Side-chain requirements of a minibinder against sunflower Syntaxin of plants 52

The starting design is an 87-residue, three-helix minibinder that lays its second helix along the helices of its target, Syntaxin of plants 52 from Helianthus annuus. All structures and binding effects here are model predictions, and experiments might show otherwise.

Target sequence: MASSADPWMREYNEASKLADDITGIISERSSFGAGSEAQRHSSAIRRKITMLGSRIDSLQSLLKKLPAKQPLDMLANLRTKVTQMASALNMSSFRNRDSLLGPGTKLADDMARISGLVADDGR

Starting design: MSEVEKEVEELFEEIAEAARKAAEKLERTGASPRARMAYGLIRDRVELAKILLEIAEGTEEEEEVRREAKALLKRALRKLRTLIEEL

Predicted complex (target, then binder):
Amino acid sequence: MASSADPWMREYNEASKLADDITGIISERSSFGAGSEAQRHSSAIRRKITMLGSRIDSLQSLLKKLPAKQPLDMLANLRTKVTQMASALNMSSFRNRDSLLGPGTKLADDMARISGLVADDGR
Amino acid sequence: MSEVEKEVEELFEEIAEAARKAAEKLERTGASPRARMAYGLIRDRVELAKILLEIAEGTEEEEEVRREAKALLKRALRKLRTLIEEL
Repeated sequence: MASSADPWMREYNEASKLADDITGIISERSSFGAGSEAQRHSSAIRRKITMLGSRIDSLQSLLKKLPAKQPLDMLANLRTKVTQMASALNMSSFRNRDSLLGPGTKLADDMARISGLVADDGR
Repeated sequence: MSEVEKEVEELFEEIAEAARKAAEKLERTGASPRARMAYGLIRDRVELAKILLEIAEGTEEEEEVRREAKALLKRALRKLRTLIEEL
């Protein structure tokens, strides 16, 4: 079984925990008004997002050593958590269903979502 | 609009095109689980850059965050192009 000594599993577990942490902190955002408290809150979120990005970079690097059996469903779960951050932030991702990277995730859905990031609502 | 803001928007457009090509090629070649996972992780990195920009909008650090996002997006674009070449 995968263990805590497995670098990929360790990085994935850390990324998953961090994603949940970030979503929780974002959800607290509406309880702050303007000012230094809100600014400190936003800065903390940005720092944690930067840390999560580093974890994802590590996962990308570790793919080269990965046995073929690492399941795509773990990445689908991580993708869902990233989508939850966007939803908590501004509801714009609320329109996007969250089956991006799991088993059965369609690549066409990925294309549509990336296009949505650069949205062409007036093309 | 700042110069960096325009560059970030252009990078998102280039990434969308590269991601479209990568997705097409992944489907056409019957890509391995590793290739699909690489694509997914690049996508997640791009989404994080979008989230970072949303968080920073209207704050004192907005321009600094745009420069950070620009660097992240340039790396993501490079990784997408490499993935396309390897497929």

On the binder's second helix, Met37, Leu41, Leu48, Ile51 and Ile55 cover a hydrophobic strip that includes target Ile49, Ile56, Leu63, Leu75, Val82 and Leu89. The first helix rests against the target between Leu107 and Val118, while the third makes polar contacts with target Thr50, Asp57 and Gln60. Each variant is made from the running best, initially this design, and mutations always refer to the binder.

1. The predicted affinity conferred by R45N+E54K exceeds that of the starting design. Binder Asn45 keeps the arginine's hydrogen bond to the backbone of target Gly53 and replaces its salt bridge to Asp57 with a hydrogen bond. Binder position 54 moves from target Leu89 to Met91, and the pose shifts, adding first-helix contacts. A compact amide may fit this site better, but the contributions of the two mutations cannot be separated. Both are carried forward.

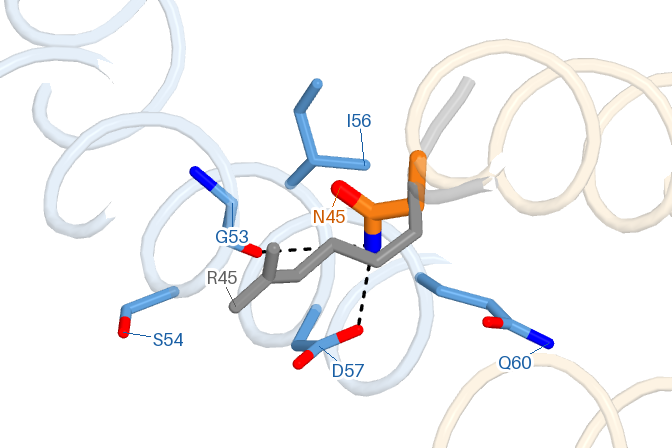
R45N is shown beside target Gly53, Ile56 and Asp57, with the old side chain gray, the new one orange and target residues blue. Each close-up shows one of several predicted models, with close polar atoms joined by dashes; the text goes by what most predictions agree on, which may be fewer bonds.

2. In the E61D variant, the modelled bond with the target is about as strong as in the running best. The binder's loop glutamate lies against target Arg46, and the shorter aspartate forms a salt bridge with it. First-helix contacts are lost as the pose shifts, perhaps offsetting any gain. The binder keeps Glu61.

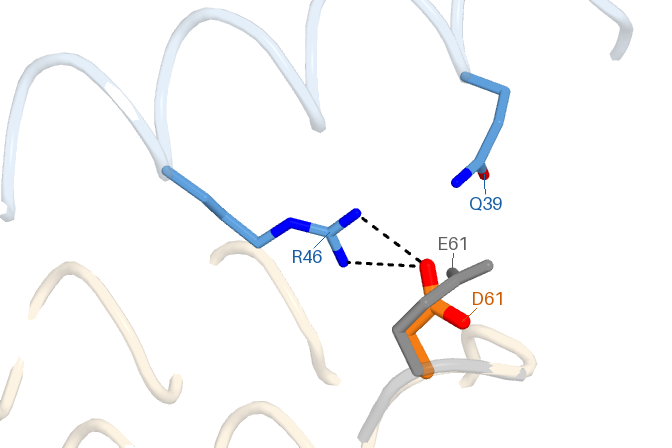
E61D is shown with target Gln39 and Arg46.

3. Introduced into this binder, F12E is a neutral change for predicted binding. The phenylalanine touches target Ser115, whereas glutamate finds no lasting partner, and neighbouring contacts with target Met111 and Leu117 lapse. This part of the first helix seems to contribute little, and the mutation is not retained.

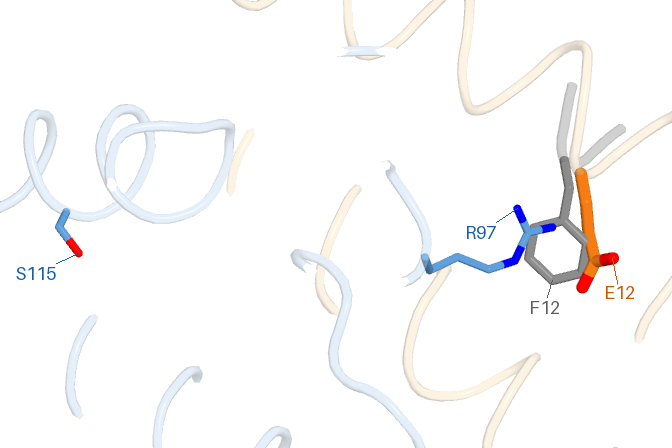
F12E is shown with target Arg97 and Ser115.

4. The computed affinity conferred by E13K roughly equals that of the running best. Binder Glu13 rests on target Leu117, a contact that lysine does not maintain. Leucine offers no complementary charge to either residue, which may explain why the reversal matters little. The glutamate stays.

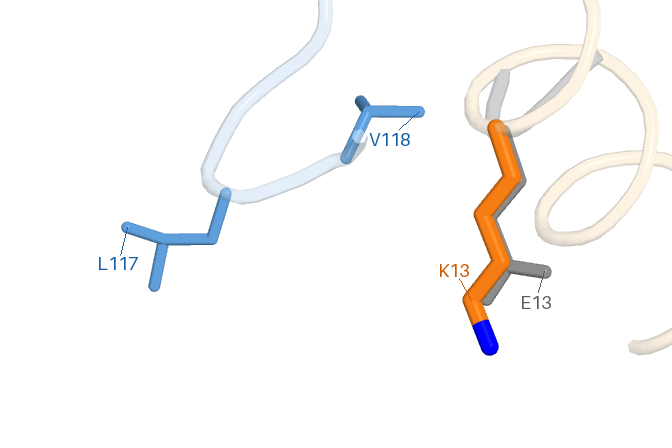
E13K is shown with target Leu117 and Val118.

5. In the K50R variant, binding is predicted to be about as strong as in the running best. Lysine and arginine both lie against target Met91, plausibly because each offers an aliphatic stem beneath its charged tip. The running best is unchanged.

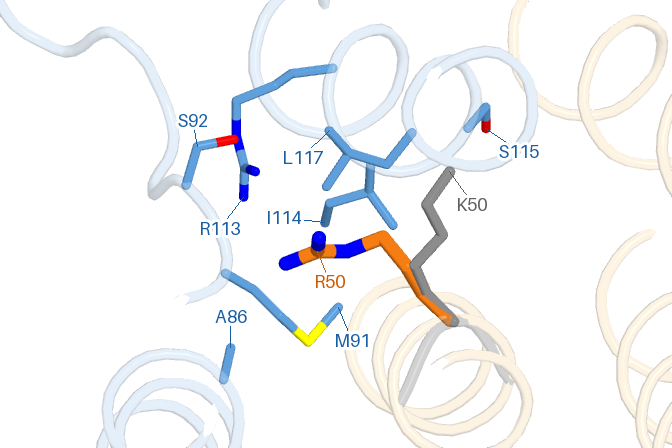
K50R is shown with target Met91, Ile114 and Leu117.

6. Introduced together, R43K+V46T are a large setback for predicted binding and are discarded. In the running best, binder Arg43 forms a salt bridge with target Asp110, despite the nearby like charge of target Arg79, and joins binder Val46 against target Met111 and Ile114. The variant cannot be placed reliably on the target. Losing the guanidinium group or putting a hydroxyl into a hydrophobic patch could each be responsible.

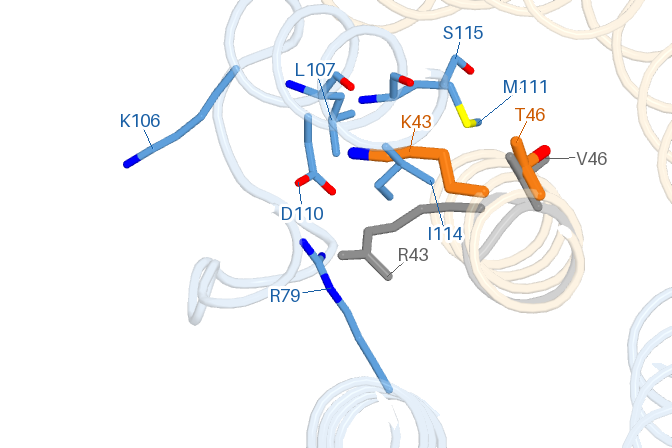
R43K+V46T is overlaid on the earlier pose, with target Arg79, Asp110, Met111 and Ile114.

7. The predicted affinity conferred by V46W+I55Q falls far below that of the running best. Binder Val46 ordinarily meets target Met111 and Ile114, and binder Ile55 meets target Ser42, Ile45 and Leu89, but the variant yields no dependable arrangement. Tryptophan may be too bulky for the first site, or glutamine too polar for the second. Neither is kept.

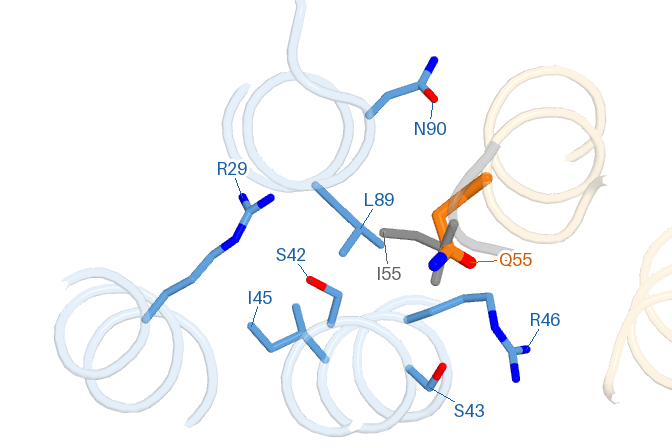
I55Q is shown with target Ser42, Ile45, Arg46 and Leu89.

8. In the G40E+K79S variant, the computed bond with the target is about as strong as in the running best. Binder position 40 makes no persistent contact as either residue. Binder Ser79 gives up the lysine's salt bridge to target Asp57 and hydrogen-bonds to target Gln60, suggesting that this charge pair is dispensable. The mutations are set aside.

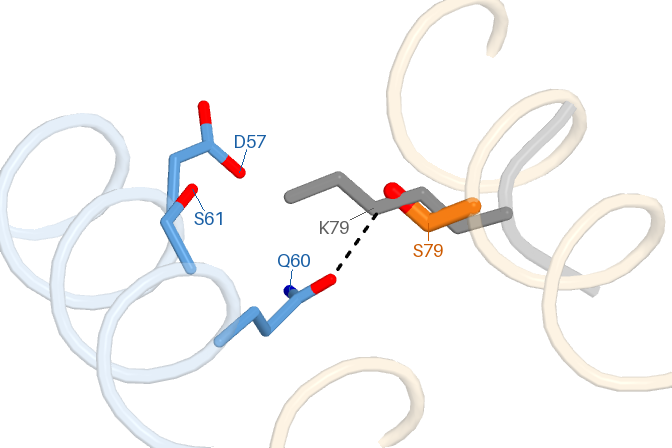
K79S is shown with target Asp57, Gln60 and Ser61.

9. Introduced into this binder, A38S+I55L is predicted to be neutral for binding and is not adopted. Alanine and serine alike only graze target Gln60 and Leu63. Binder Leu55 retains contact with target Ile45 and exchanges Ser42 and Leu89 for Arg46, so the site appears to accept another aliphatic side chain of similar size.

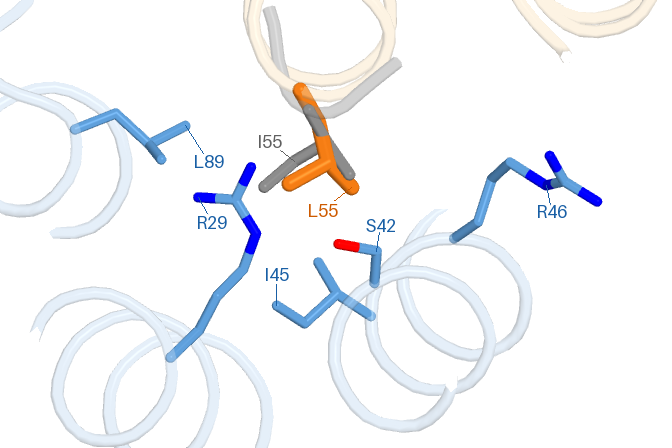
I55L is shown with target Ser42, Ile45, Arg46 and Leu89.

10. The modelled affinity conferred by R20L+A23V approximately matches that of the running best. Both binder positions leave target Ala108 as the pose shifts, the leucine meeting target Lys106 and Leu107 and the valine meeting Ile114. Binder Glu27 gains a salt bridge to target Arg113, but contacts earlier in the helix disappear. The added hydrophobicity seems only to redistribute packing, and the pair is not retained.

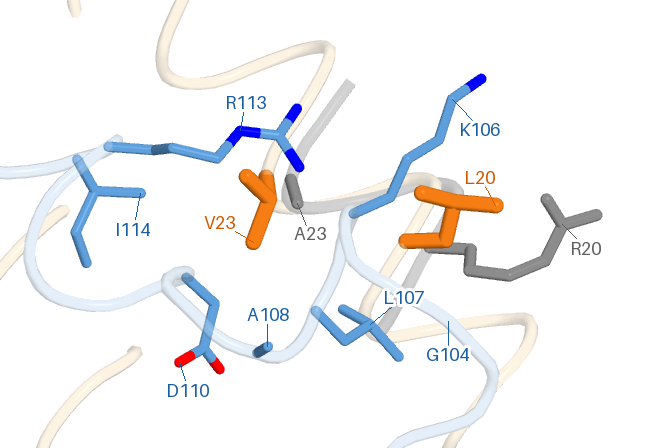
R20L+A23V is shown with target Lys106, Leu107, Ala108 and Ile114.

11. In the R43M+E68G variant, the predicted bond with the target is far weaker than in the running best. No credible binding geometry emerges, and the pair is dropped. Methionine cannot reproduce the salt bridge from binder Arg43 to target Asp110. Binder Glu68 only brushes target Thr50, which points toward the arginine as the greater loss, although glycine could also destabilize the third helix.

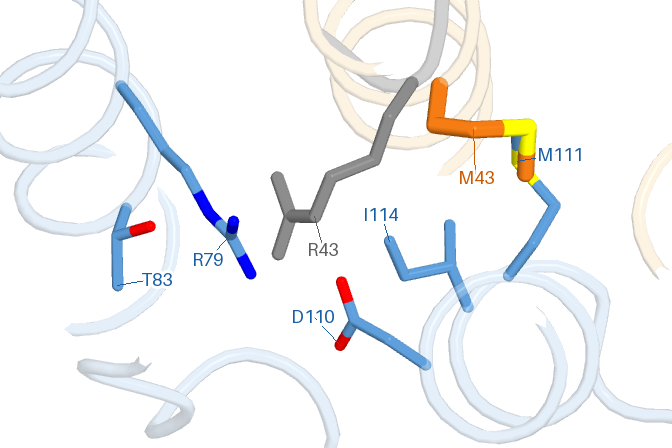
R43M is overlaid on the earlier pose, with target Arg79, Asp110, Met111 and Ile114.

12. Introduced on its own, E13R is a neutral change for computed binding. Arginine preserves the glutamate's contact with target Leu117. Since lysine loses that contact with the same outcome, neither the charge nor the packing at binder position 13 appears decisive. The glutamate again stays.

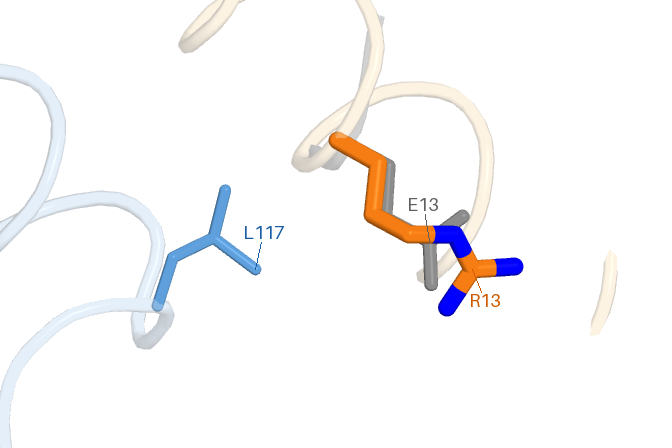
E13R is shown with target Leu117.

13. The expected affinity conferred by A16F is level with that of the running best. Binder Ala16 touches target Leu117, whereas the phenylalanine reaches target Ser99 and Leu100 in a shifted pose. Polar contacts form with target Arg79 and Asp57 while first-helix contacts with Met111 and Ser115 are lost. The ring seems to be accommodated by rearrangement, and it is not adopted.

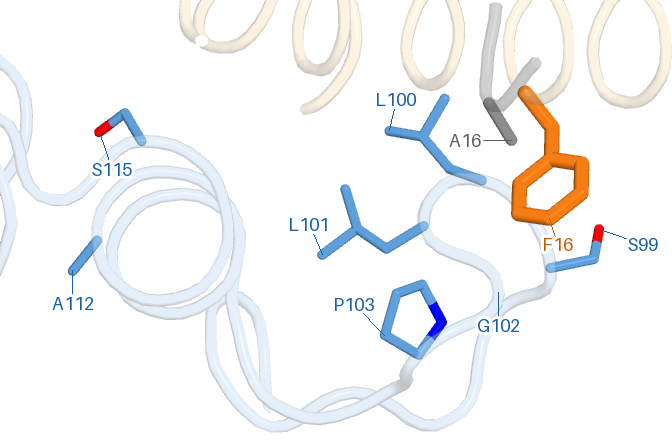
A16F is shown with target Ser99, Leu100 and Ser115.

14. In the V65A variant, the predicted bond with the target is stronger than in the running best. Val65, on the binder's third helix, presses against target Arg46, which alanine scarcely reaches. Binder Glu61 gains a hydrogen bond to target Ser43, and binder Asn45 settles against target Gly53. Removing bulk may let the surrounding polar groups seat more closely. V65A is carried forward.

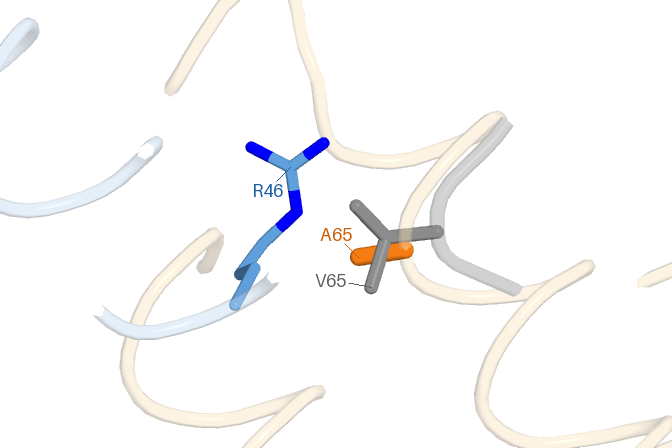
V65A is shown with target Arg46.

15. Introduced into the new running best, Y39F+E61Y is a severe setback for modelled binding and is rejected. The variant has no reliable placement. Phenylalanine lacks the hydroxyl with which binder Tyr39 can hydrogen-bond to the backbone of target Leu107. Tyrosine at binder position 61 removes the carboxylate that engages target Ser43 and Arg46. Either loss, or both, could account for the result.

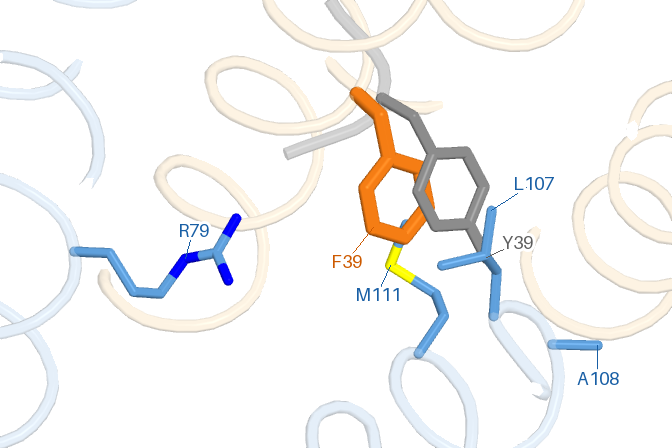
Y39F is overlaid on the earlier pose, with target Leu107, Ala108 and Met111.

16. The predicted affinity conferred by K50Y+K79T is about equal to that of the running best. Binder Tyr50 trades the lysine's contact with target Ile114 for Phe94, Arg97, Leu101 and Leu107. Binder Thr79 touches target Gln60 but no longer Asp57. Losses elsewhere, including the hydrogen bond from binder Asn45 to target Gly53, may cancel the broader aromatic packing. Neither mutation is kept.

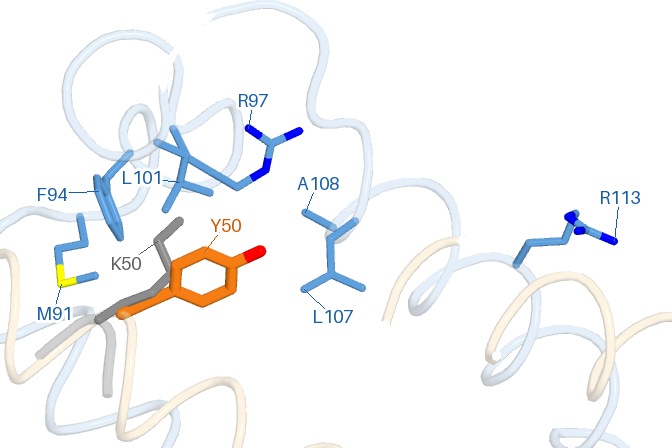
K50Y is shown with target Phe94, Arg97, Leu101 and Leu107.

17. In the P33N+E61L variant, computed binding is much weaker than in the running best. The binder adopts a different pose, with its Leu61 against target Leu72, Leu75 and Ala76 in place of the glutamate's partners, Ser43 and Arg46. Binder position 33 makes only glancing contact before and after. Loss of the acidic anchor is a plausible cause, though replacing proline may also alter the start of the second helix. The pair is discarded.

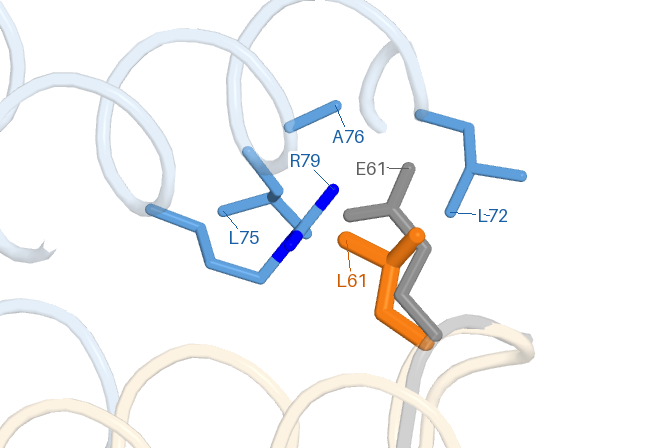
E61L is shown with target Leu72, Leu75 and Ala76, the old binder being laid onto the new pose.

18. Introduced into this binder, F12W is neutral for predicted binding and is not retained. Tryptophan loses the phenylalanine's contact with target Ser115 and establishes no stable replacement. Glutamate behaves similarly, so binder position 12 appears permissive.

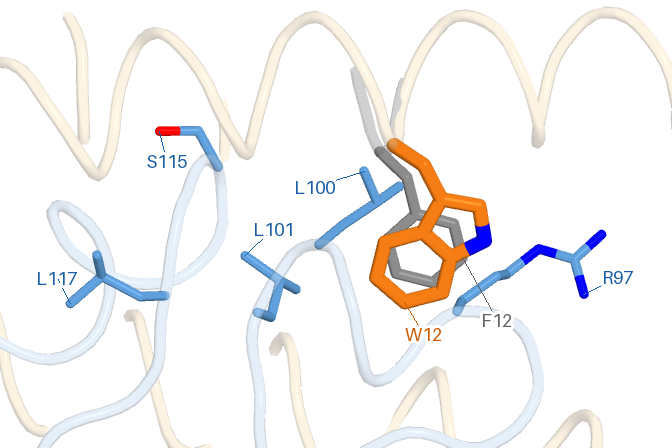
F12W is shown with target Leu100, Ser115 and Leu117.

The best design overall carries R45N+E54K+V65A. It is predicted to bind better than the starting design, and its interface is modelled with confidence.

Final design: MSEVEKEVEELFEEIAEAARKAAEKLERTGASPRARMAYGLIRDNVELAKILLKIAEGTEEEEEARREAKALLKRALRKLRTLIEEL

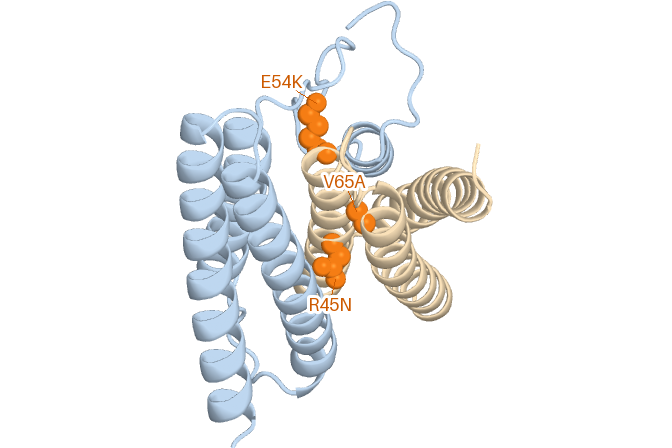
The final complex is shown with the target pale blue, the binder pale orange and the side chains that differ from the start as orange spheres.

Against this target, the predictions favor a central helix that presents aliphatic side chains to the hydrophobic strip. Binder Met37, Leu41, Leu48, Ile51 and Leu52 fill this role, judging from their contacts alone, together with isoleucine or leucine at position 55. On the adjoining face, binder Tyr39, Arg43 and Val46 offer a hydrogen-bonding aromatic, a long cation and a small hydrophobe to the target stretch from Leu107 to Ile114. Near target Arg46, the preferred binder residues are an acid at position 61 and a small side chain at 65. Binder Asn45 and Lys54 are favored as a pair.

The predictions argue against removing the acid at binder position 61 or replacing Arg43 or Val46, with weaker evidence against losing the Tyr39 hydroxyl or making position 55 polar. Every large loss involves paired mutations, so these assignments remain inferences. Extra bulk or altered charge at the first-helix positions tested, or a larger side chain at position 50, brings no predicted gain even where new contacts form.